# Fitting a nanobody to a helical patch on a Dabb family protein

How does a binder hold on to a surface that is both greasy and charged? Our target, a Dabb family protein from Coprobacillaceae, offers a mostly helical site where valine, proline and alanine lie among aspartates and lysines. Covering the nonpolar groups releases water, which is favorable, but any charge buried along the way needs a partner to replace the water it loses.

Target sequence: MIKHMVMWNLQEGKTVEDAKMVKSKLEGLKNEIDFLKEIHVYLNYLTSSDRQIVLECLFETEDDLKAYQVHPKHVAVSNFVKSVTNDRVCIDYQM

Starting nanobody (VHH): QVQLQESGGGLVQAGGSLRLSCAASGRTSSIQFMGWFRQAPGKEREFVAAVLITTSRTYNADSVKGRFTISRDNAKNTVSLQMNSLKPEDTAVYYCAAVEYDESRGRFILYWGQGTQVTVSS

Predicted starting complex, target first:
Amino acid sequence: MIKHMVMWNLQEGKTVEDAKMVKSKLEGLKNEIDFLKEIHVYLNYLTSSDRQIVLECLFETEDDLKAYQVHPKHVAVSNFVKSVTNDRVCIDYQM
Amino acid sequence: QVQLQESGGGLVQAGGSLRLSCAASGRTSSIQFMGWFRQAPGKEREFVAAVLITTSRTYNADSVKGRFTISRDNAKNTVSLQMNSLKPEDTAVYYCAAVEYDESRGRFILYWGQGTQVTVSS
């Protein structure tokens, strides 16, 4: 199993409503991408955090992660996310 | 840029077969994904099948597993969708999709074809 974790900040001038849209659009991919086993977005960060938004995805294989990243439904959502976020960091690890 | 042209749609009886084809032209060397989506009236465009160009691994939506087979001809930059055991529920406009990685912008770019109608009569 492969865990895919991504974290962002909101861009200057963006609001919690933009973050909620990020959550909604990303979590909606669960219904569009069969090999996406789990997807969760959390917005309830603590004041000690360096990032405001965290994505957690679960895949069976590295090929499935690659297919997810290039999947047209994900590409559309990713373009929206890039329009409202910055400071992206990512870690992928095997469970 | 990438242009996609679908062909092979039509009218077929339930239980029948069709073969769709999608030819990519233009700047095709950075394509990483080619596949098929479909859109029935009143519904959103849904994934059907795809091939990862870099690995040749194929994917099928659960609704078409065992009935549809995607294949690729690298020499022609063409993907085909063999559709067997067709059902009325498969009636839709079928769109070819391609995704390239644009190194100069550091992002993926999505292309769609114009679509080809598949109608399955009961």

Nothing here has been made or tested in a lab: the structures and the binding outcomes are all predictions. Numbering runs sequentially along each chain and follows no antibody scheme. Each design is built on, and compared with, the best one so far, called the parent sequence.

The starting nanobody meets the target with its three variable loops, the CDRs, and part of its framework. CDR2 lies near target D63 and D64, while CDR1 and CDR3 approach target V70 and P72.

## 1. R57Y

Problem: What happens when R57Y puts an aromatic ring in place of a CDR2 charge?

Solution: The design ranks lower. Binder R57 forms salt bridges with target D63 and D64, which a neutral tyrosine cannot do. The variant has no reliable modelled pose, so the lost charge pairing is only a plausible cause.

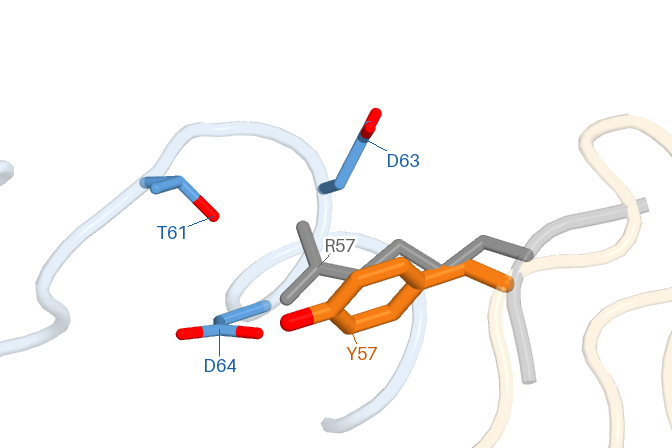
R57Y near target T61, D63 and D64, with the old side chain in gray, the new one in orange and target residues in blue. In every panel, a dashed line is a polar contact in that particular model; the discussion ignores those that don't recur across predictions.

## 2. L52N and F108Y

Problem: How do two more polar side chains fare, L52N in CDR2 and F108Y in CDR3?

Solution: The pair is predicted to bind worse. In the parent sequence, binder L52 rests against target K66 and A67, and binder F108 covers target V70 and V75. Asparagine could weaken that nonpolar packing, but the variant's placement is uncertain and neither edit can be singled out.

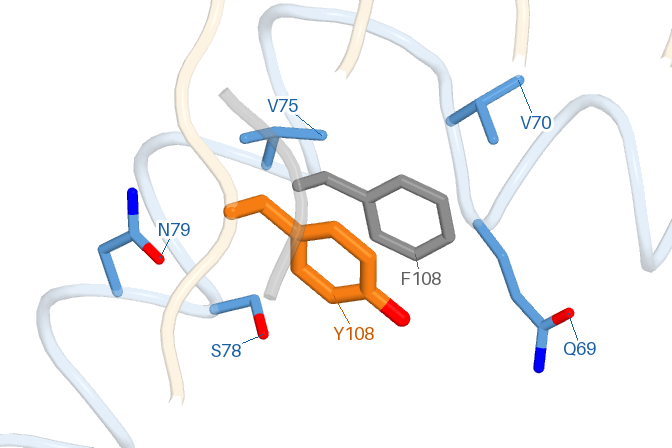
F108Y beside target Q69, V70, V75, S78 and N79.

## 3. L110V

Problem: What does trimming one carbon from CDR3 with L110V do?

Solution: It ranks higher and joins the parent sequence. The binder's leucine touches only target P72, whereas valine reaches both P72 and V75. Valine branches closer to the backbone, and that compact shape seems to suit this nonpolar spot.

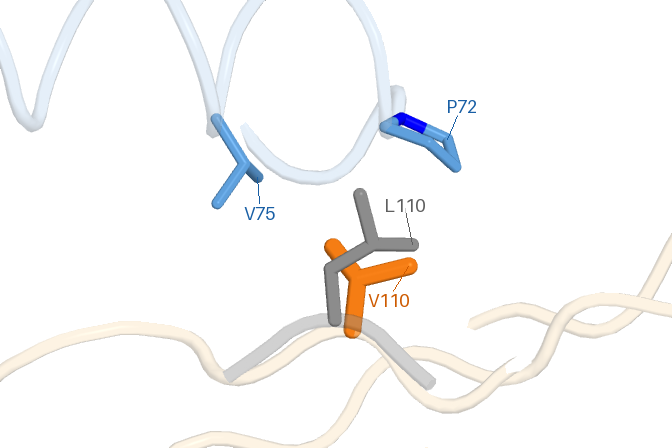
L110V with target P72 and V75.

## 4. F33Y and F108L

Problem: What comes of editing two phenylalanines, with F33Y in CDR1 and F108L in CDR3?

Solution: This design ranks far lower. The binder's two rings share target V70, with F33 also covering P72 and F108 covering V75. A hydroxyl might go unpaired at the first site, and leucine might cover too little at the second. With no dependable pose, both ideas remain guesses.

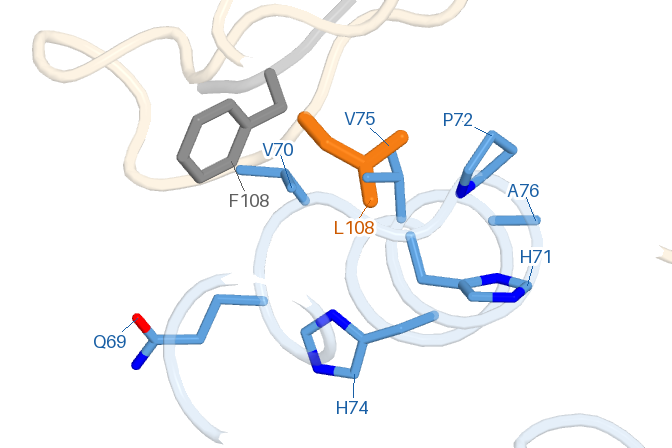
F108L laid onto the parent sequence's pose, near target V70, P72 and V75.

## 5. L52P and Y59N

Problem: How does the CDR2 region respond to L52P together with Y59N?

Solution: Predicted binding is much worse, and no clear pose emerges. In the parent sequence, binder Y59 packs against target F35, D64 and A67, and hydrogen-bonds to the D64 side chain and the backbone of D63 and D64. Asparagine probably lacks the reach for this, while proline at binder position 52 could distort the backbone. Either may contribute.

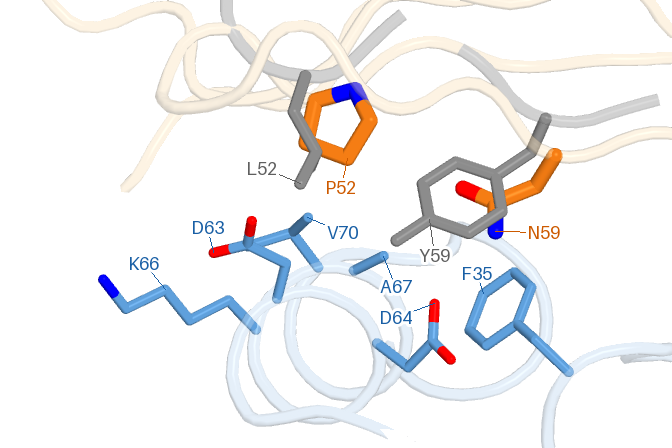
Y59N and L52P among target F35, D63, D64, K66, A67 and V70.

## 6. Y59F and V99L

Problem: What about two conservative edits, Y59F in CDR2 and V99L in CDR3?

Solution: Together they rank far lower. Phenylalanine lacks the hydroxyl that binder Y59 offers the target, and leucine adds bulk where binder V99 already meets target V70 and P72. Lost hydrogen bonds and crowding are both possible, but the variant cannot be placed well enough to tell.

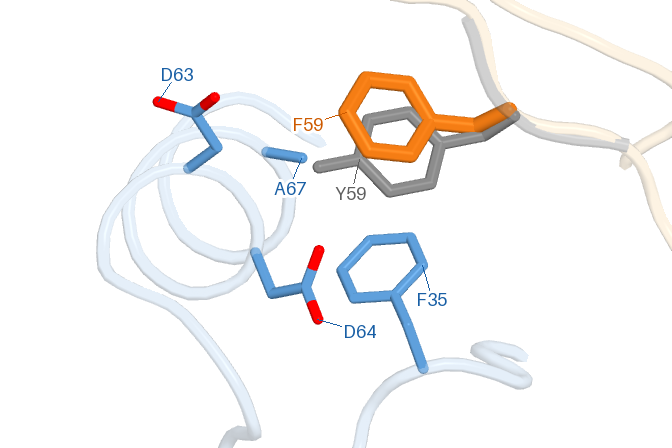
Y59F overlaid on the parent sequence's pose, with target F35, D63, D64 and A67.

## 7. V110M

Problem: How does a longer, flexible side chain, V110M, compare in CDR3?

Solution: It is predicted to bind worse. Methionine keeps valine's contacts with target P72 and V75 and adds A76, while binder F33 picks up target H71. These gains do not explain the result. Since leucine also trails valine here, compactness may matter more than reach.

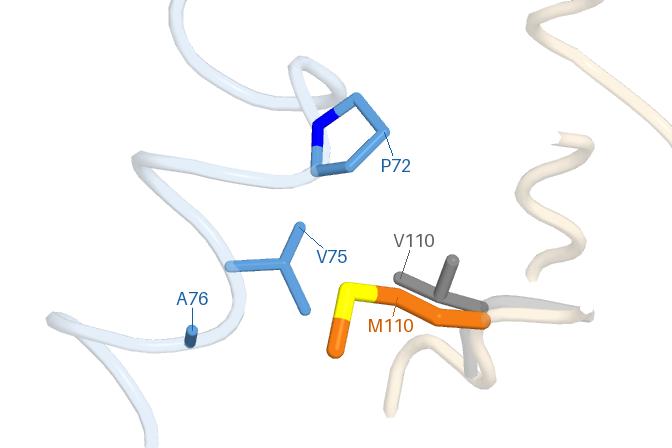
V110M against target P72, V75 and A76.

## 8. F33E

Problem: What follows when F33E brings a negative charge into CDR1?

Solution: The design ranks far lower, and its pose is uncertain. Binder F33 lies on target V70 and P72, neither of which can pair with a charge. Glutamate there would probably shed water and get little in return.

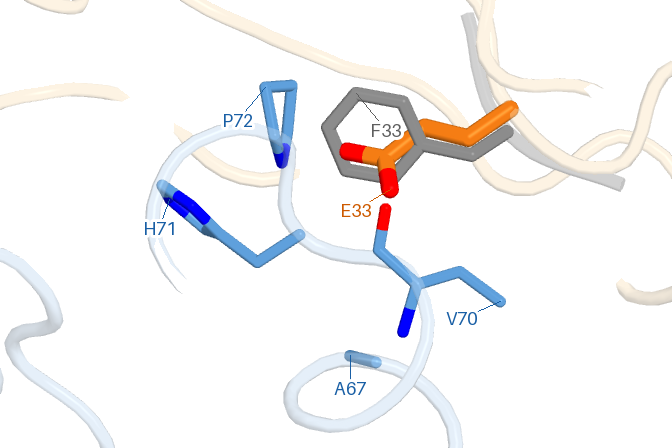
F33E near target A67, V70, H71 and P72.

## 9. T55S

Problem: Does removing a single methyl group from CDR2, through T55S, make a difference?

Solution: Predicted binding is better, so the parent sequence now carries T55S as well as L110V. Binder T55 only grazes target D63, but serine hydrogen-bonds to it. Binder L52 and R57 also gain packing against D63, while L52 lets go of target A67. Losing the methyl may let the hydroxyl turn toward the aspartate.

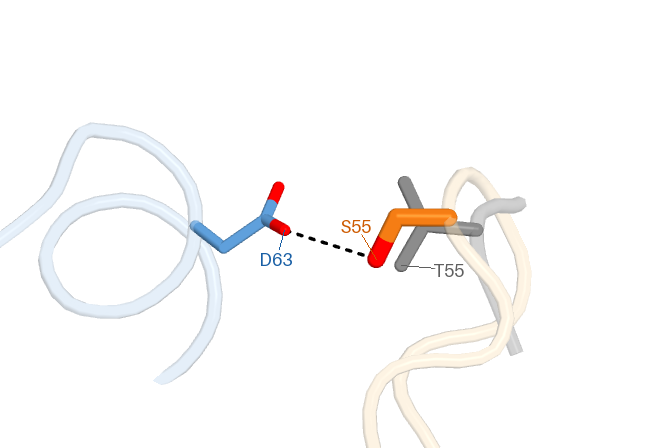
T55S beside target D63.

## 10. Y59F and G106Y

Problem: What happens when Y59F is paired with G106Y in CDR3?

Solution: The combination ranks lower. Binder F59 still packs against target F35, D64 and A67, but the tyrosine's hydrogen bonds are gone. Binder position 106 keeps its backbone hydrogen bond to target K82, and binder R57 gains a hydrogen bond to target T61. The missing hydroxyl is the likelier cause, though replacing a loop glycine could cost something too.

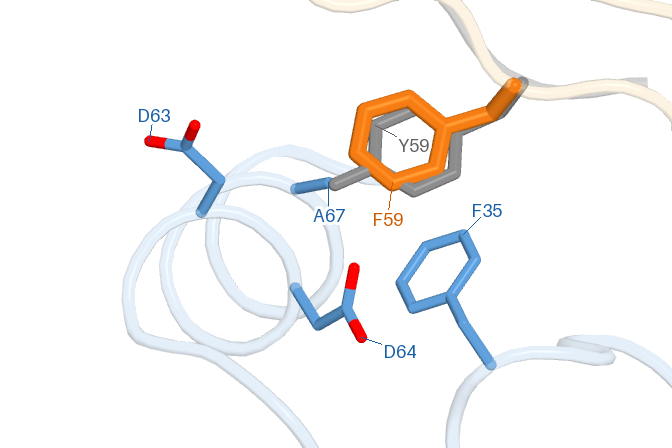
Y59F with target F35, D63, D64 and A67.

## 11. F33G

Problem: What if F33G removes this CDR1 side chain altogether?

Solution: The nanobody is predicted to bind worse. Glycine gives up the ring's packing on target V70 and P72 and makes no lasting contact. Binder Q32, L52 and F108 gain packing against target K66, A67 and Q69 respectively, while binder D62 loses its backbone hydrogen bond to target D34. The rearrangement apparently cannot replace the ring.

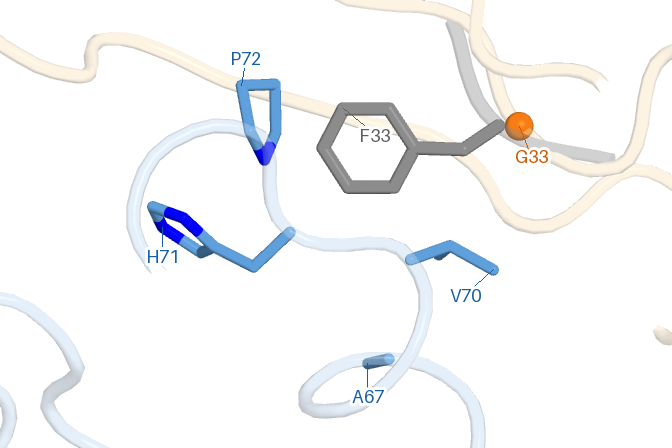
F33G near target A67, V70, H71 and P72.

## 12. L52I

Problem: Does the position of a branch matter, as in the CDR2 edit L52I?

Solution: The ranking is about the same, and leucine stays. Isoleucine trades contacts with target D63 and K66 for A67, and binder F33 gains target H71. A nonpolar side chain of this size seems able to sit either way.

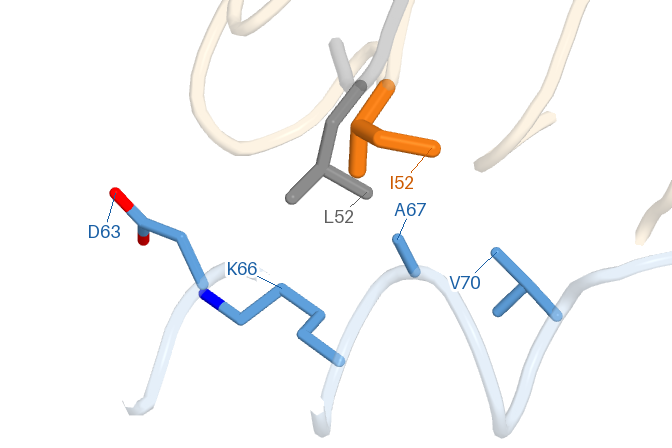
L52I among target D63, K66, A67 and V70.

## 13. R107L

Problem: What does R107L do by taking a positive charge out of CDR3?

Solution: Predicted binding is essentially unchanged, and the edit is not kept. Arginine and leucine both just brush target K82, though binder L52 regains target A67. Position 107 of the binder probably lies too near the edge of the interface for this swap to matter.

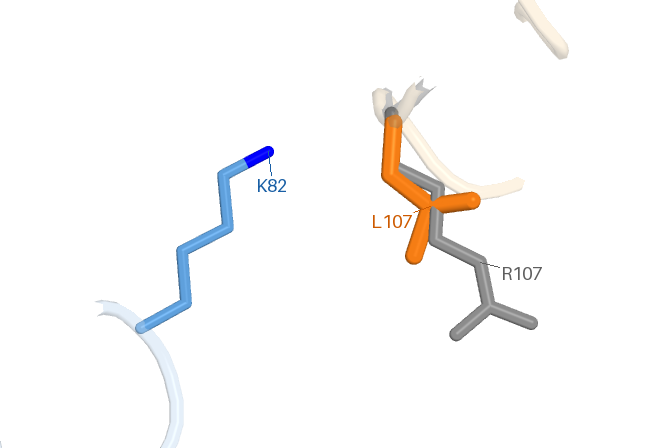
R107L beside target K82.

## 14. F108T

Problem: How does a small, branched alcohol fare in CDR3 with F108T?

Solution: It ranks lower. Binder F108 spans target V70 and V75, while threonine touches only V75. The shorter side chain seems unable to bridge the two valines.

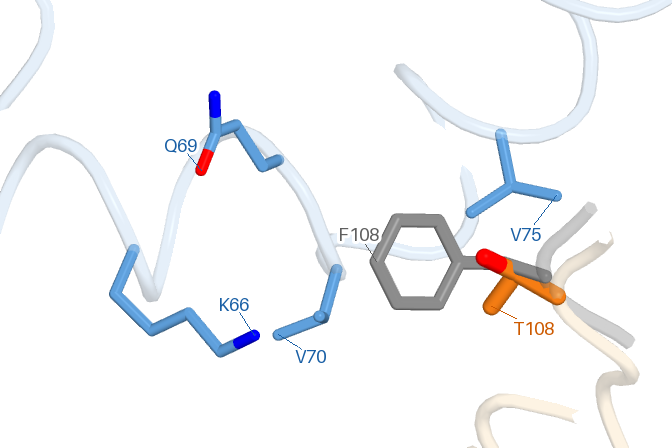
F108T with target K66, Q69, V70 and V75.

## 15. L52W

Problem: What happens when L52W places the largest side chain in CDR2?

Solution: The design is predicted to bind far worse. Binder L52 fits against target D63 and K66, and the equally sized isoleucine is tolerated. Tryptophan may simply be too big, although the lack of a trustworthy pose leaves that unconfirmed.

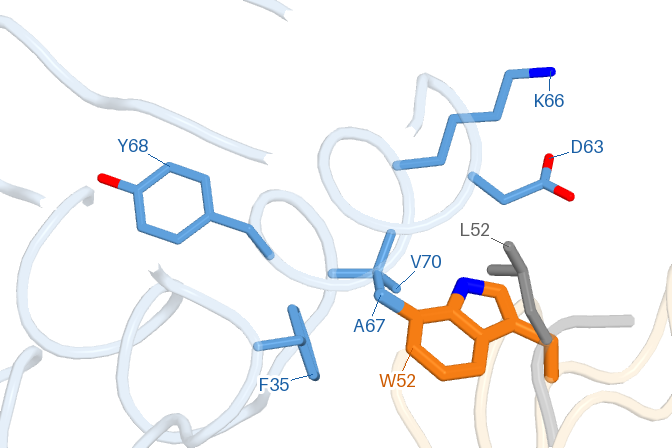
L52W among target F35, D63, K66, A67, Y68 and V70.

## 16. Q32E and F108S

Problem: What is the combined effect of Q32E in CDR1 and F108S in CDR3?

Solution: The pair ranks far lower. Binder E32 turns a hydrogen bond with target K66 into a salt bridge and touches target V70. Binder S108, however, keeps only V75 of the two target valines, and binder R57 stops packing against target D63. The echo of F108T suggests that losing the ring hurts, but the effect of Q32E alone is unknown.

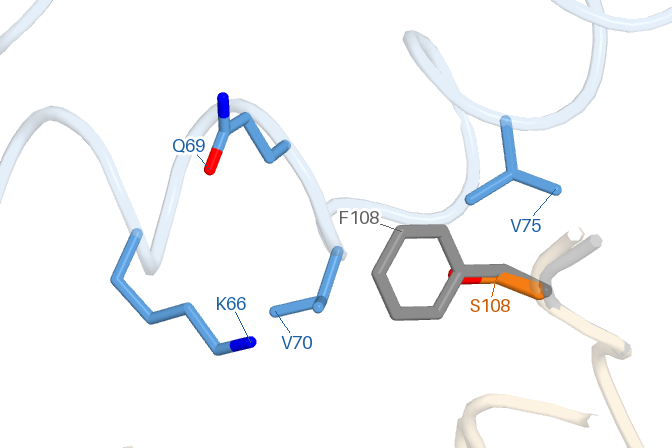
F108S near target K66, Q69, V70 and V75.

## 17. Y59R

Problem: How does a positive charge at this CDR2 position fare, with Y59R?

Solution: Much worse binding is predicted, with no convincing pose. Arginine could in principle pair with target D63 or D64. But binder Y59 also sets a ring against target F35 and A67, and a flexible, charged chain is probably a poor substitute there.

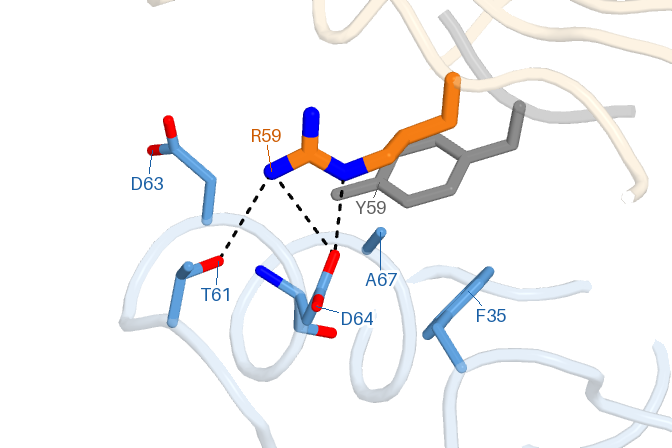
Y59R with target F35, T61, D63, D64 and A67.

## 18. V99T and F108Y

Problem: What do two new hydroxyls in CDR3 do, from V99T and F108Y?

Solution: The design ranks higher, and both edits enter the parent sequence. Binder T99 keeps its packing on target V70 and hydrogen-bonds to that residue's backbone, though it loses P72. Binder Y108 still spans target V70 and V75 and adds a hydrogen bond to K66. Meanwhile, binder L52 regains target A67 and binder R57 loses its packing on target D63.

Each hydroxyl finds a partner while the side chain's shape is largely preserved, which may explain the gain. Neither edit is tested alone, and F108Y ranks lower when paired with L52N in design 2, so the credit belongs to this pair.

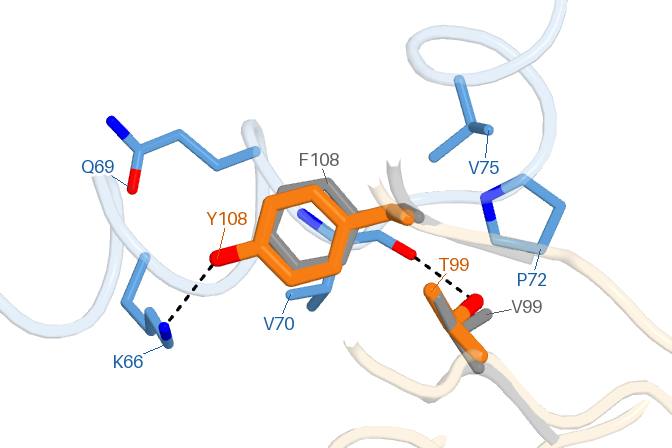
F108Y and V99T with target K66, Q69, V70, P72 and V75.

## 19. Y59M

Problem: What results when Y59M swaps the CDR2 ring for a flexible nonpolar chain?

Solution: This one ranks far lower. Methionine still touches target F35 and A67 but cannot make tyrosine's hydrogen bond to D64. Binder F47 also loses target H71, and binder L52 loses target D63. As with phenylalanine, nonpolar contact alone appears insufficient here.

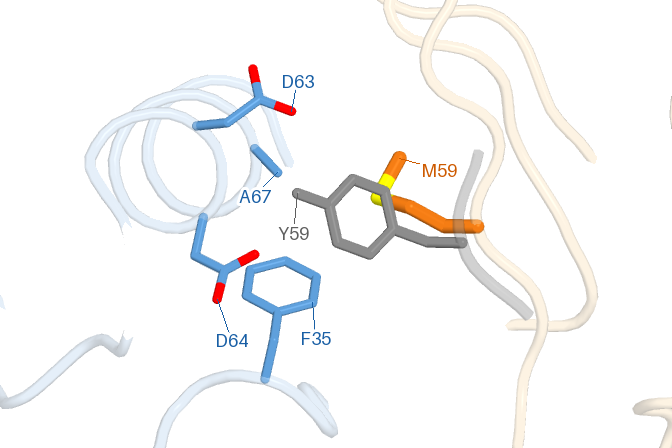
Y59M beside target F35, D63, D64 and A67.

## What this target wants

The best design overall is design 18, carrying T55S, V99T, F108Y and L110V. It is predicted to bind far better than the start, with moderate confidence in the modelled interface.

Final sequence: QVQLQESGGGLVQAGGSLRLSCAASGRTSSIQFMGWFRQAPGKEREFVAAVLITSSRTYNADSVKGRFTISRDNAKNTVSLQMNSLKPEDTAVYYCAATEYDESRGRYIVYWGQGTQVTVSS

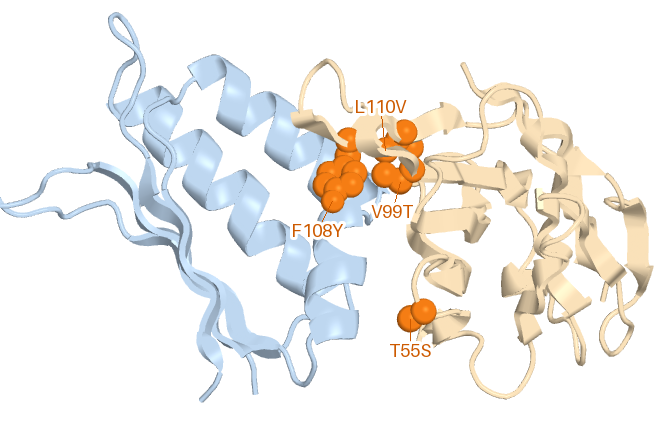
The final complex, with the target in pale blue, the binder in pale orange and side chains that differ from the start as orange spheres.

The predictions favor close-fitting cover for target V70, P72 and V75. That means phenylalanine at binder position 33, a ring spanning both valines at 108, and compact valine at 110. Binder framework residues F37, F47 and W112, never edited here, extend the packing around target H71 and P72.

They also favor hydroxyls with a partner in reach. Binder Y59 joins ring packing to a hydrogen bond with target D64, and every design that replaces it ranks lower. Binder T99 and Y108, as a pair, bond to the target's V70 backbone and K66. Near target D63, serine is preferred to threonine at binder position 55, and arginine to tyrosine at 57, although neither holds a steady contact in the final model. Binder position 52 suits a medium nonpolar side chain, leucine or isoleucine.

On the binder, the predictions argue against a charge or a gap at 33, tryptophan at 52, small side chains at 108 and longer ones at 110. Extra contacts or a promising charge do not by themselves improve predicted binding; the favored side chains fit the nonpolar surface and give their polar atoms something to bond to.